Engineer: A phenylalanine on one of the target's helices meets both helices of our minibinder's interface. The target is a SiaC family regulatory phosphoprotein domain-containing protein from Bacteroidota, possibly just one domain of it.

Target sequence: MNSIFLKGTSQYPDITLDKATGRFEFSGNSIPEDAKEFFSPLFEWLDEYIANPNQETVVYFKMSYYNTPSSKMFFHIFKKLELLKQKGNVVRVKWTYTEEDMDMRDAGHDFAENTTVPVELIVIPEED

Starting binder: GEKERRRAELRKKIRTAAMYIEAHALSMKQMQIHPRAQIQDIKDAGLADTPEGKARIAELKQELEDVKKEAVEGHAKHMAKYNSLKAQLAAV

A model of the two together, with the target as the first chain:
């Protein structure tokens, strides 16, 4: 299966979905014009991946900002990861937030409370 | 002051909890699309009566039942969180 490498913009996230290297990462900003349309190919990729996954899957969320439609898309990604875990895969999420971004910290806690997938919250210092 | 700050915090958490109720419902519908399509593909290929086709359909039907169970249980969990937050707001 082909990998997904999307370079982000001010409105669209940087995305890496690469089975061969085991790198699964979402970062940057997500305020897409049509969230369902943007994320649909990623969901299809994940369905194919779940049919023949790596033994371990670690997904990184390093978001700076995202809107409510994107939140719903992330929730669906978490549900797909739960299915993967139920099939016996070792699955974890690493959720990054900057030290002063209390909203992103709270969002990470919210997702952690709403999934059976282990979520590790990672604080990083502000660079500017 | 402090009461208004707490109320604002709780209102935000309530909006988030409401979003999770909706997101969960949509997700449970989406989770059924792929298994249902796979069952139909097996039937369309004329393989539904083969031993392998029967076994695969049974597996896919079990997946659908698991999604339906999660739809009920997950909704109850998300609704309980929402109601708990509303009760907290009413007590401030």
């Amino acid at each position: 299966m082909n990998s997904i490498f999307l370079k982000g913009t001010s409105q669209y996230p940087d995305i890496t979905l690469d089975k061969a290297t085991g790198r699964f990462e979402f970062s940057g900003n997500s305020i897409p014009e049509d969230a369902k349309e943007f994320f649909s190919p990623l969901f299809e990729w994940l369905d194919e991946y779940i049919a023949n996954p790596n033994q371990e899957t670690v997904v990184y969320f390093k978001m700076s900002y995202y809107n409510t439609p994107s939140s719903k898309m992330f929730f669906h990604i978490f549900k797909k990861l739960e299915l993967l875990k139920q099939k016996g895969n070792v699955v974890r999420v690493k959720w990054t937030y900057t030290e002063e971004d209390m909203d992103m910290r709270d969002a990470g806690h919210d997702f952690a409370e709403n999934t059976t997938v282990p979520v590790e919250l990672i604080v990083i210092p502000e660079e500017d | 002051g402090e009461k208004e700050r707490r109320r604002a915090e709780l209102r935000k958490k309530i909006r988030t909890a409401a979003m999770y109720i909706e997101a969960h419902a949509l997700s449970m519908k989406q989770m059924q699309i792929h298994p249902r399509a796979q069952i139909q593909d097996i039937k369309d290929a004329g393989l539904a009566d083969t031993p392998e086709g029967k076994a695969r359909i049974a597996e896919l039907k079990q997946e659908l039942e698991d999604v339906k169970k999660e739809a009920v249980e997950g909704h109850a969990k998300h609704m309980a969180k929402y109601n708990s937050l509303k009760a907290q707001l009413a007590a401030v």

Analyst: That is the target's F75, contacted by the binder's Y20, A23, H24 and S27 on helix 1 and H78 on helix 2. Nothing here is measured in a lab: structures and outcomes are all computed. Each mutant is built on, and compared with, the best design so far, the incumbent.

Engineer: What does A to I at position 23 of the binder do?

Analyst: The modelled interface deteriorates sharply. A23 rests against the target's K72 and F75, and with isoleucine the model cannot place the binder reliably. A side chain that branches so near the backbone may fit poorly here.

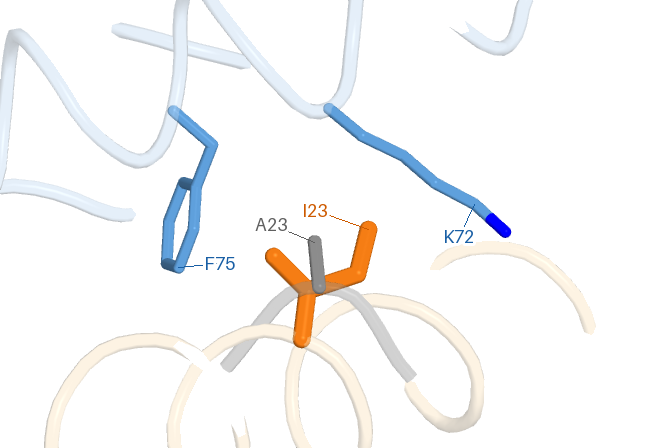
A to I at position 23 beside the target's K72 and F75, with the old side chain gray, the new one orange and target residues blue. In every panel, a dashed line is a polar contact in that particular model; the text counts only contacts that most of the models share.

Engineer: And Y to L at position 20?

Analyst: That mutant is far less likely to bind, by the model. On helix 1, Y20 lies against the target's F75, D110, F111 and N114 and hydrogen-bonds to the F111 backbone. Leucine yields no dependable complex, plausibly because it lacks both the ring and the hydroxyl.

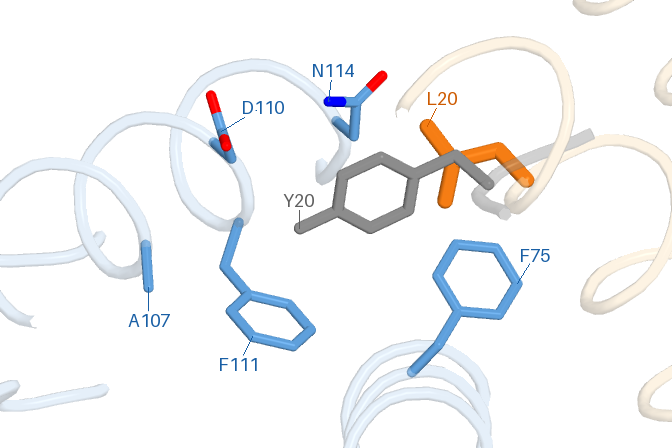
Y to L at position 20, with the target's F75, D110, F111 and N114.

Engineer: What about E to R at position 22?

Analyst: The predicted effect is strongly negative. E22, on helix 1, forms a salt bridge with the target's K72, and the arginine mutant has no settled binding mode. Putting a positive charge beside that lysine probably turns attraction into repulsion.

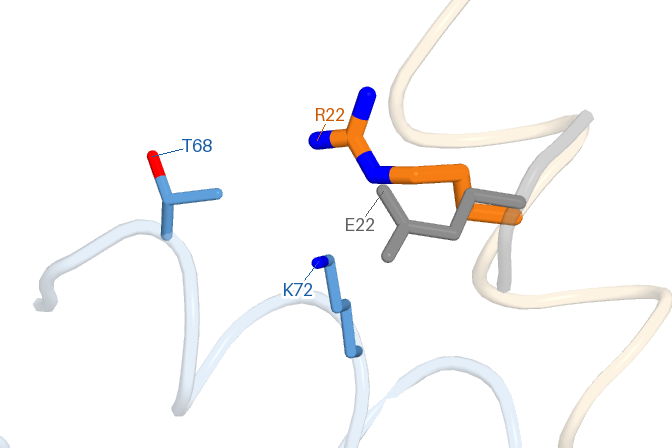
E to R at position 22, overlaid on the incumbent's pose near the target's T68 and K72.

Engineer: Suppose we change Q to N at position 30.

Analyst: It underperforms in silico. Q30, farther along helix 1, leans on the target's H76, which the shorter asparagine only grazes. The binder's S27 picks up the target's K79, but that apparently cannot make up for the lost reach.

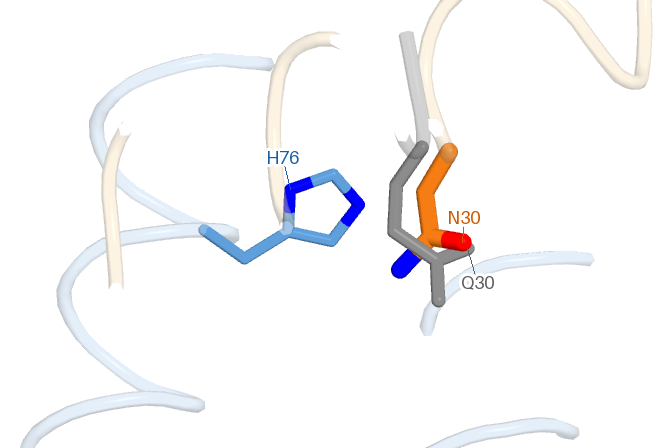
Q to N at position 30, next to the target's H76.

Engineer: On helix 2, how does E to A at position 70 fare?

Analyst: It is predicted to be damaging. E70 pairs with the target's K79, whereas alanine holds no lasting contact. The binder's H24 and S27 engage K79 instead, but its K12 loses a salt bridge to the target's D103, and M19 and E22 lose some packing. Emptying this position seems to unsettle distant contacts too.

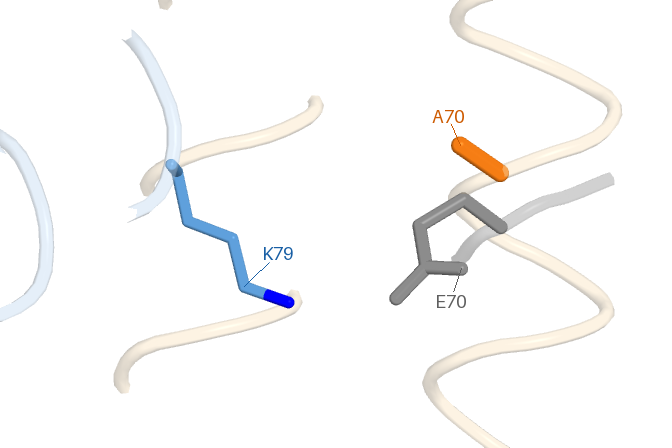
E to A at position 70, with the target's K79.

Engineer: And H to L at position 78?

Analyst: The modelled interface improves, and this becomes the incumbent. H78, on helix 2, sits against the target's F75 and N114 and hydrogen-bonds to N114; leucine merely brushes them. The binder's Y20 moves its hydrogen bond from the target's F111 backbone to D110 and leaves N114, while the binder's T16 comes off D110. These contacts do not readily explain the gain, though leucine is generally good at stabilizing helices.

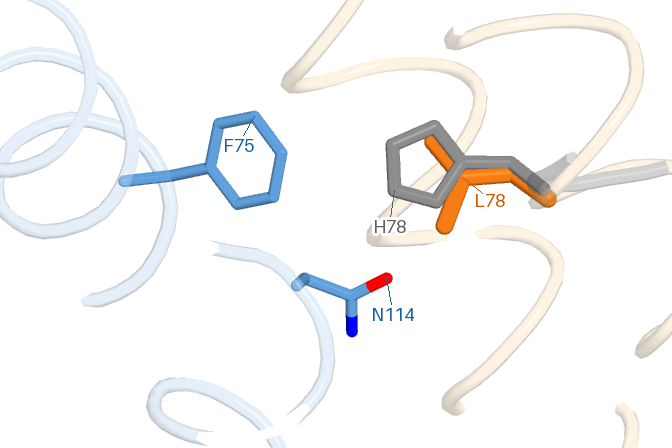
H to L at position 78, near the target's F75 and N114.

Engineer: What happens with L to W at position 26?

Analyst: The predicted effect is positive, so W26 joins L78 in the incumbent. From helix 1, leucine only skims the target's K72, but tryptophan settles against K36, F43, M73 and H76. Its broad ring probably covers a partly hydrophobic patch that leucine cannot reach. The binder's M31 also gains the target's K80, and its E63 gains L83.

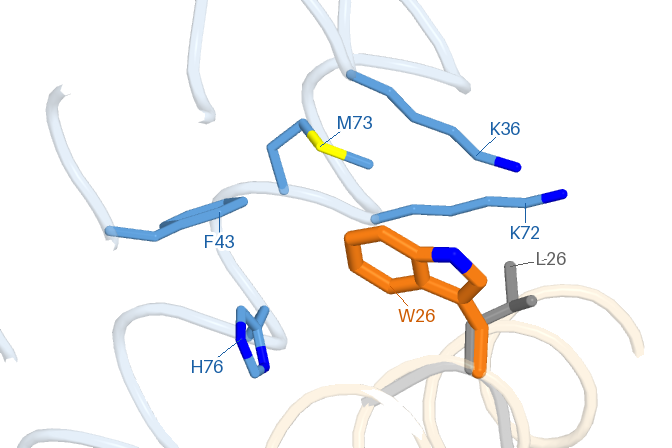
L to W at position 26, among the target's K36, F43, K72, M73 and H76.

Engineer: What does M to F at position 19 do?

Analyst: It is predicted to be tolerated, with no real gain, so M19 stays. This helix 1 methionine touches the target's S71 and K72, and phenylalanine adds T68. Elsewhere contacts are traded: Y20 returns its hydrogen bond to the F111 backbone, and the binder's K12 pairs with the target's D106, while E63 leaves L83. The exchanges appear to cancel.

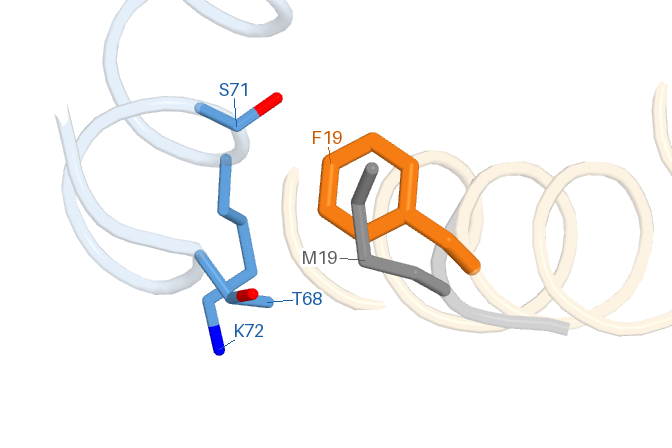
M to F at position 19, with the target's T68, S71 and K72.

Engineer: And A to F at position 23?

Analyst: The modelled interface is essentially unchanged, and the incumbent keeps alanine. Phenylalanine retains the target's K72 and F75 and adds T68 and S71, while the binder's M19 loses K72 and Y20 loses its bond to D110. Since this large ring is accommodated, bulk alone cannot explain the isoleucine result.

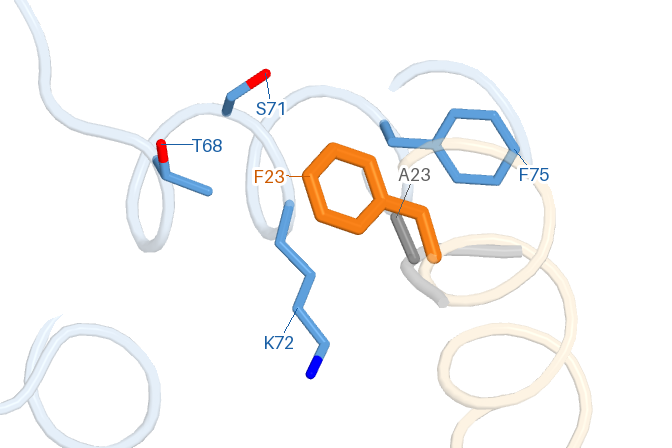
A to F at position 23, against the target's T68, S71, K72 and F75.

Engineer: Take these together: A to R at position 23, M to I at position 28, H to N at position 34 and K to E at position 81.

Analyst: The combination is predicted to be severely damaging. In the incumbent, A23 meets the target's K72 and F75, M28 meets K79, H34 meets D47, and K81 on helix 2 pairs with E113. The mutant has no reliable placement. Arginine near K72 and glutamate near E113 could each bring like charges together, but no single substitution can be blamed.

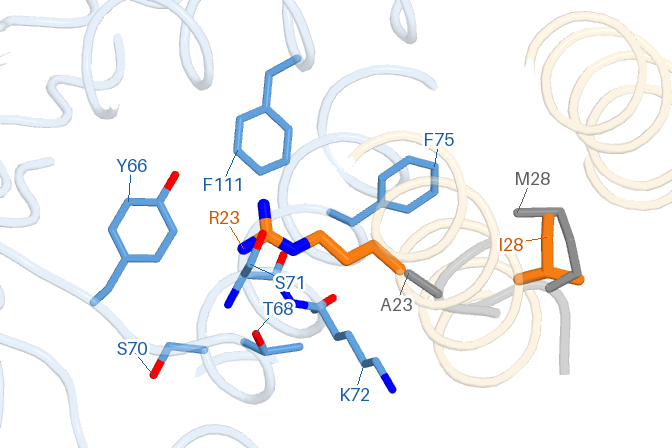
A to R at position 23 and M to I at position 28, overlaid on the incumbent's pose with target residues including K72, F75 and F111.

Engineer: How about Y to I at position 20?

Analyst: By the model, it is less likely to bind. Tyrosine contacts the target's F75, D110 and F111 and hydrogen-bonds to D110. Isoleucine keeps F75 and touches N114, but gives up the rest. Together with the leucine mutant, this suggests that an aliphatic side chain cannot replace tyrosine here.

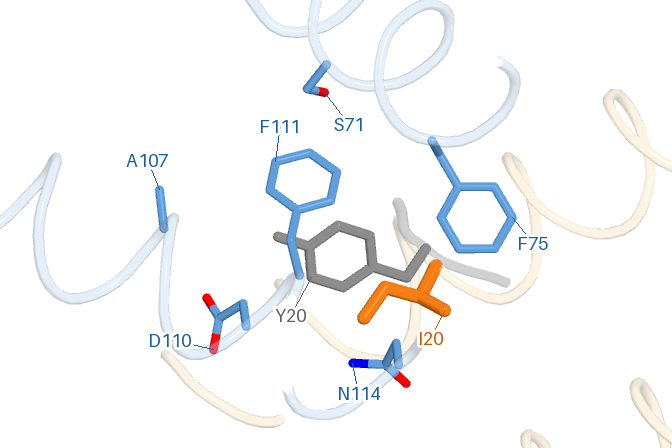
Y to I at position 20, with the target's F75, D110, F111 and N114.

Engineer: What about K to N at position 12, S to E at position 27, K to E at position 77 and K to W at position 81, all at once?

Analyst: That mutant underperforms badly in silico, and the model finds no trustworthy arrangement for it. The substitutions remove K12's salt bridge to the target's D103 and K81's to E113, and replace S27, which hydrogen-bonds to H76. K77 only skims E113, but a glutamate there might repel it. Their separate effects cannot be untangled.

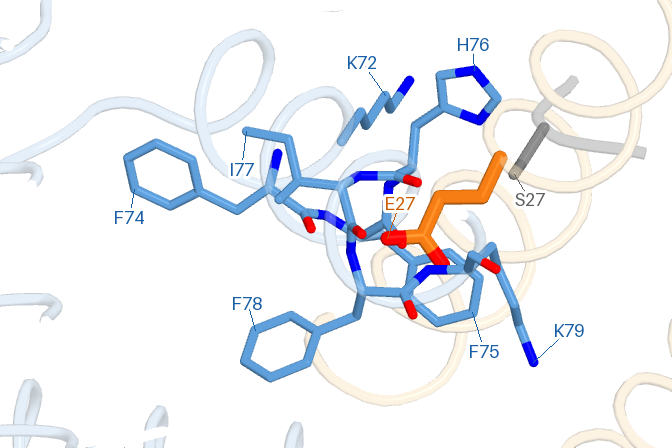
S to E at position 27, overlaid on the incumbent's pose with target residues including K72, F75, H76 and K79.

Engineer: And A to L at position 23?

Analyst: The predicted effect is heavily negative. Leucine touches the target's K72 and F75 just as alanine does, but the binder loses K12's bridge to D103, M19's contact with K72 and Y20's bond to D110, despite gains elsewhere. Perhaps a flat ring can slide along this surface while branched aliphatic chains disturb the fit, although the contacts do not establish that.

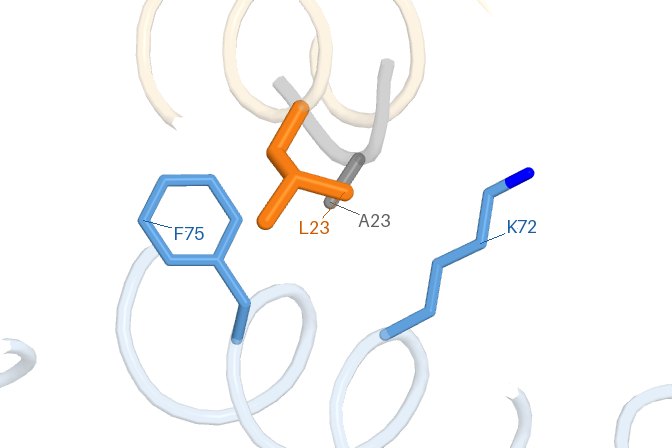
A to L at position 23, beside the target's K72 and F75.

Engineer: What does H to F at position 34 change?

Analyst: The predicted effect is neutral, so histidine remains. Either ring rests on the target's D47 from helix 1, which suggests that histidine's polar atoms add little here.

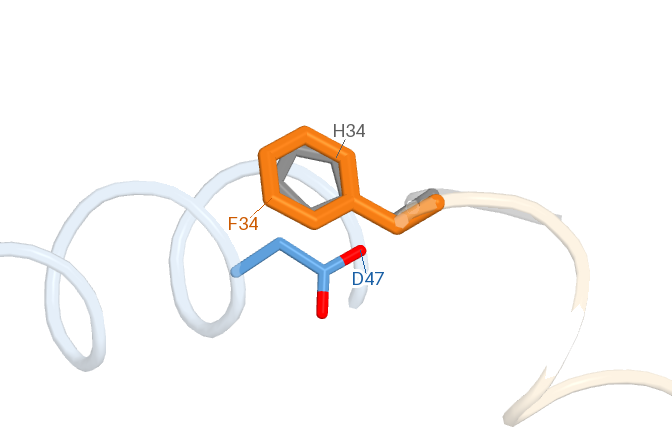
H to F at position 34, next to the target's D47.

Engineer: Now combine E to D at position 22, Q to E at position 30, H to Y at position 34 and E to W at position 70.

Analyst: This mutant outperforms the incumbent in silico and replaces it, carrying all these substitutions forward. D22 preserves the salt bridge with the target's K72. E30 keeps H76 and adds a salt bridge to K36, while Y34 stays on D47. W70 gives up the pairing with K79, but removes a negative charge near the target's E82 and lies across E82, L83 and Q86. The binder's E63 also gains a bridge to the target's K87. Better charge matching and broader packing may both help, but no substitution is isolated.

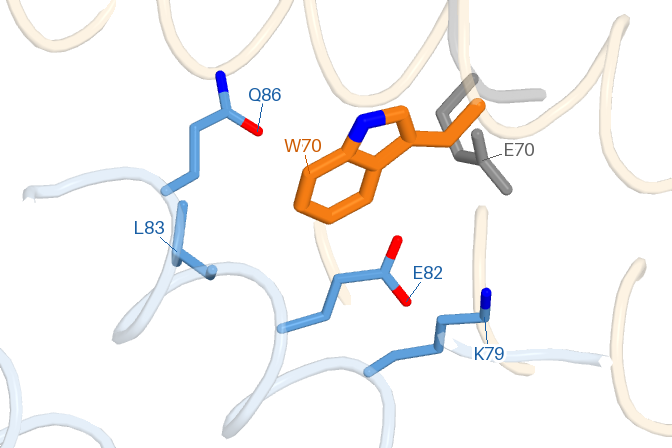
E to W at position 70, with the target's K79, E82, L83 and Q86.

Engineer: And E to Q at position 63?

Analyst: The modelled interface holds about level, and E63 is retained. From helix 2, glutamine still packs against the target's L83 but loses the salt bridge to K87, so that bridge seems dispensable.

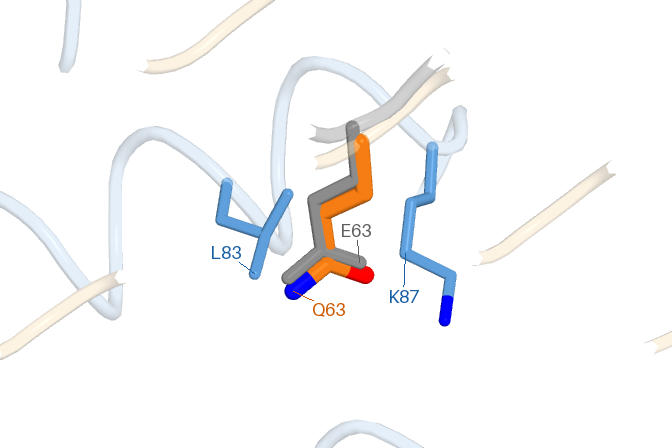
E to Q at position 63, near the target's L83 and K87.

Engineer: What about D to S at position 66?

Analyst: It is about equally likely to bind, by the model, and the incumbent stands. Aspartate and serine both hydrogen-bond from helix 2 to the target's Q86, so charge appears unnecessary for that job. E63's bridge to K87 and W70's contact with Q86 disappear at little apparent cost.

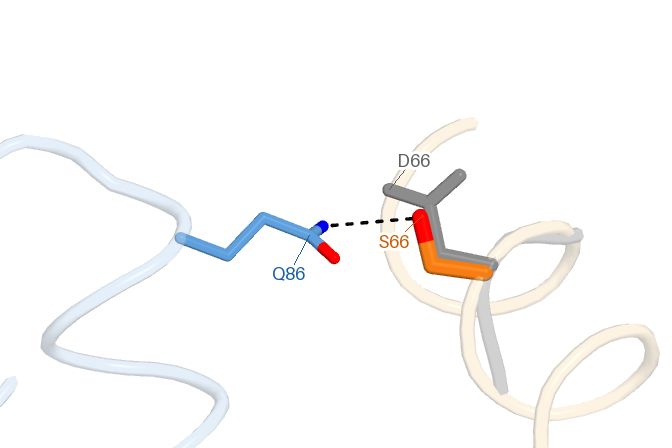
D to S at position 66, with the target's Q86.

Engineer: And E to K at position 63?

Analyst: The modelled interface deteriorates. Glutamate touches the target's L83 and pairs with K87, whereas lysine keeps no stable contact. The binder's S27 also loses F75, Y34 loses D47, and D66 loses its bond to Q86. Since neutral glutamine is tolerated, repulsion from K87 is a likelier cause than the missing bridge.

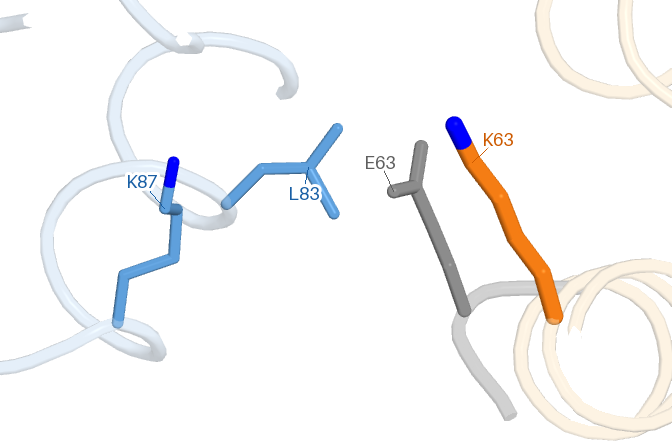
E to K at position 63, beside the target's L83 and K87.

Engineer: Which design comes out best overall?

Analyst: The one carrying D22, W26, E30, Y34, W70 and L78. Its interface is confidently modelled, and it is predicted to be far more likely to bind than the starting design.

Final binder: GEKERRRAELRKKIRTAAMYIDAHAWSMKEMQIYPRAQIQDIKDAGLADTPEGKARIAELKQELEDVKKWAVEGHAKLMAKYNSLKAQLAAV

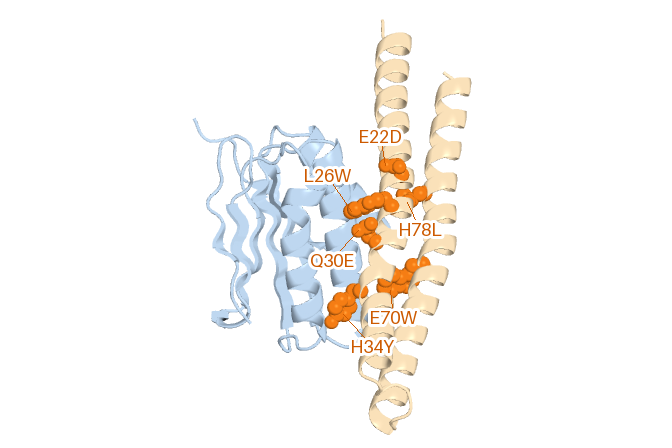
The whole final complex, with the target pale blue, the binder pale orange and side chains that differ from the start as orange spheres.

Engineer: So what does this target want from a binder?

Analyst: The predictions favor a helix laid along the target's K72, F75 and H76. On the binder, they favor tyrosine at position 20 for F75, D110 and F111, tryptophan at 26 for the patch around F43 and M73, and alanine at 23, with phenylalanine tolerated. Position 22 suits an acid facing K72, and position 30 a side chain long enough to reach H76, with glutamate also pairing with K36.

On helix 2, leucine is preferred to histidine at 78, and tryptophan at 70 belongs to the best combination. Positions 19, 34 and 66 allow some variation. The predictions argue against leucine or isoleucine at 20 or 23, shortening 30 to asparagine or 70 to alanine, and positive charges at 22 or 63, which face the target's lysines.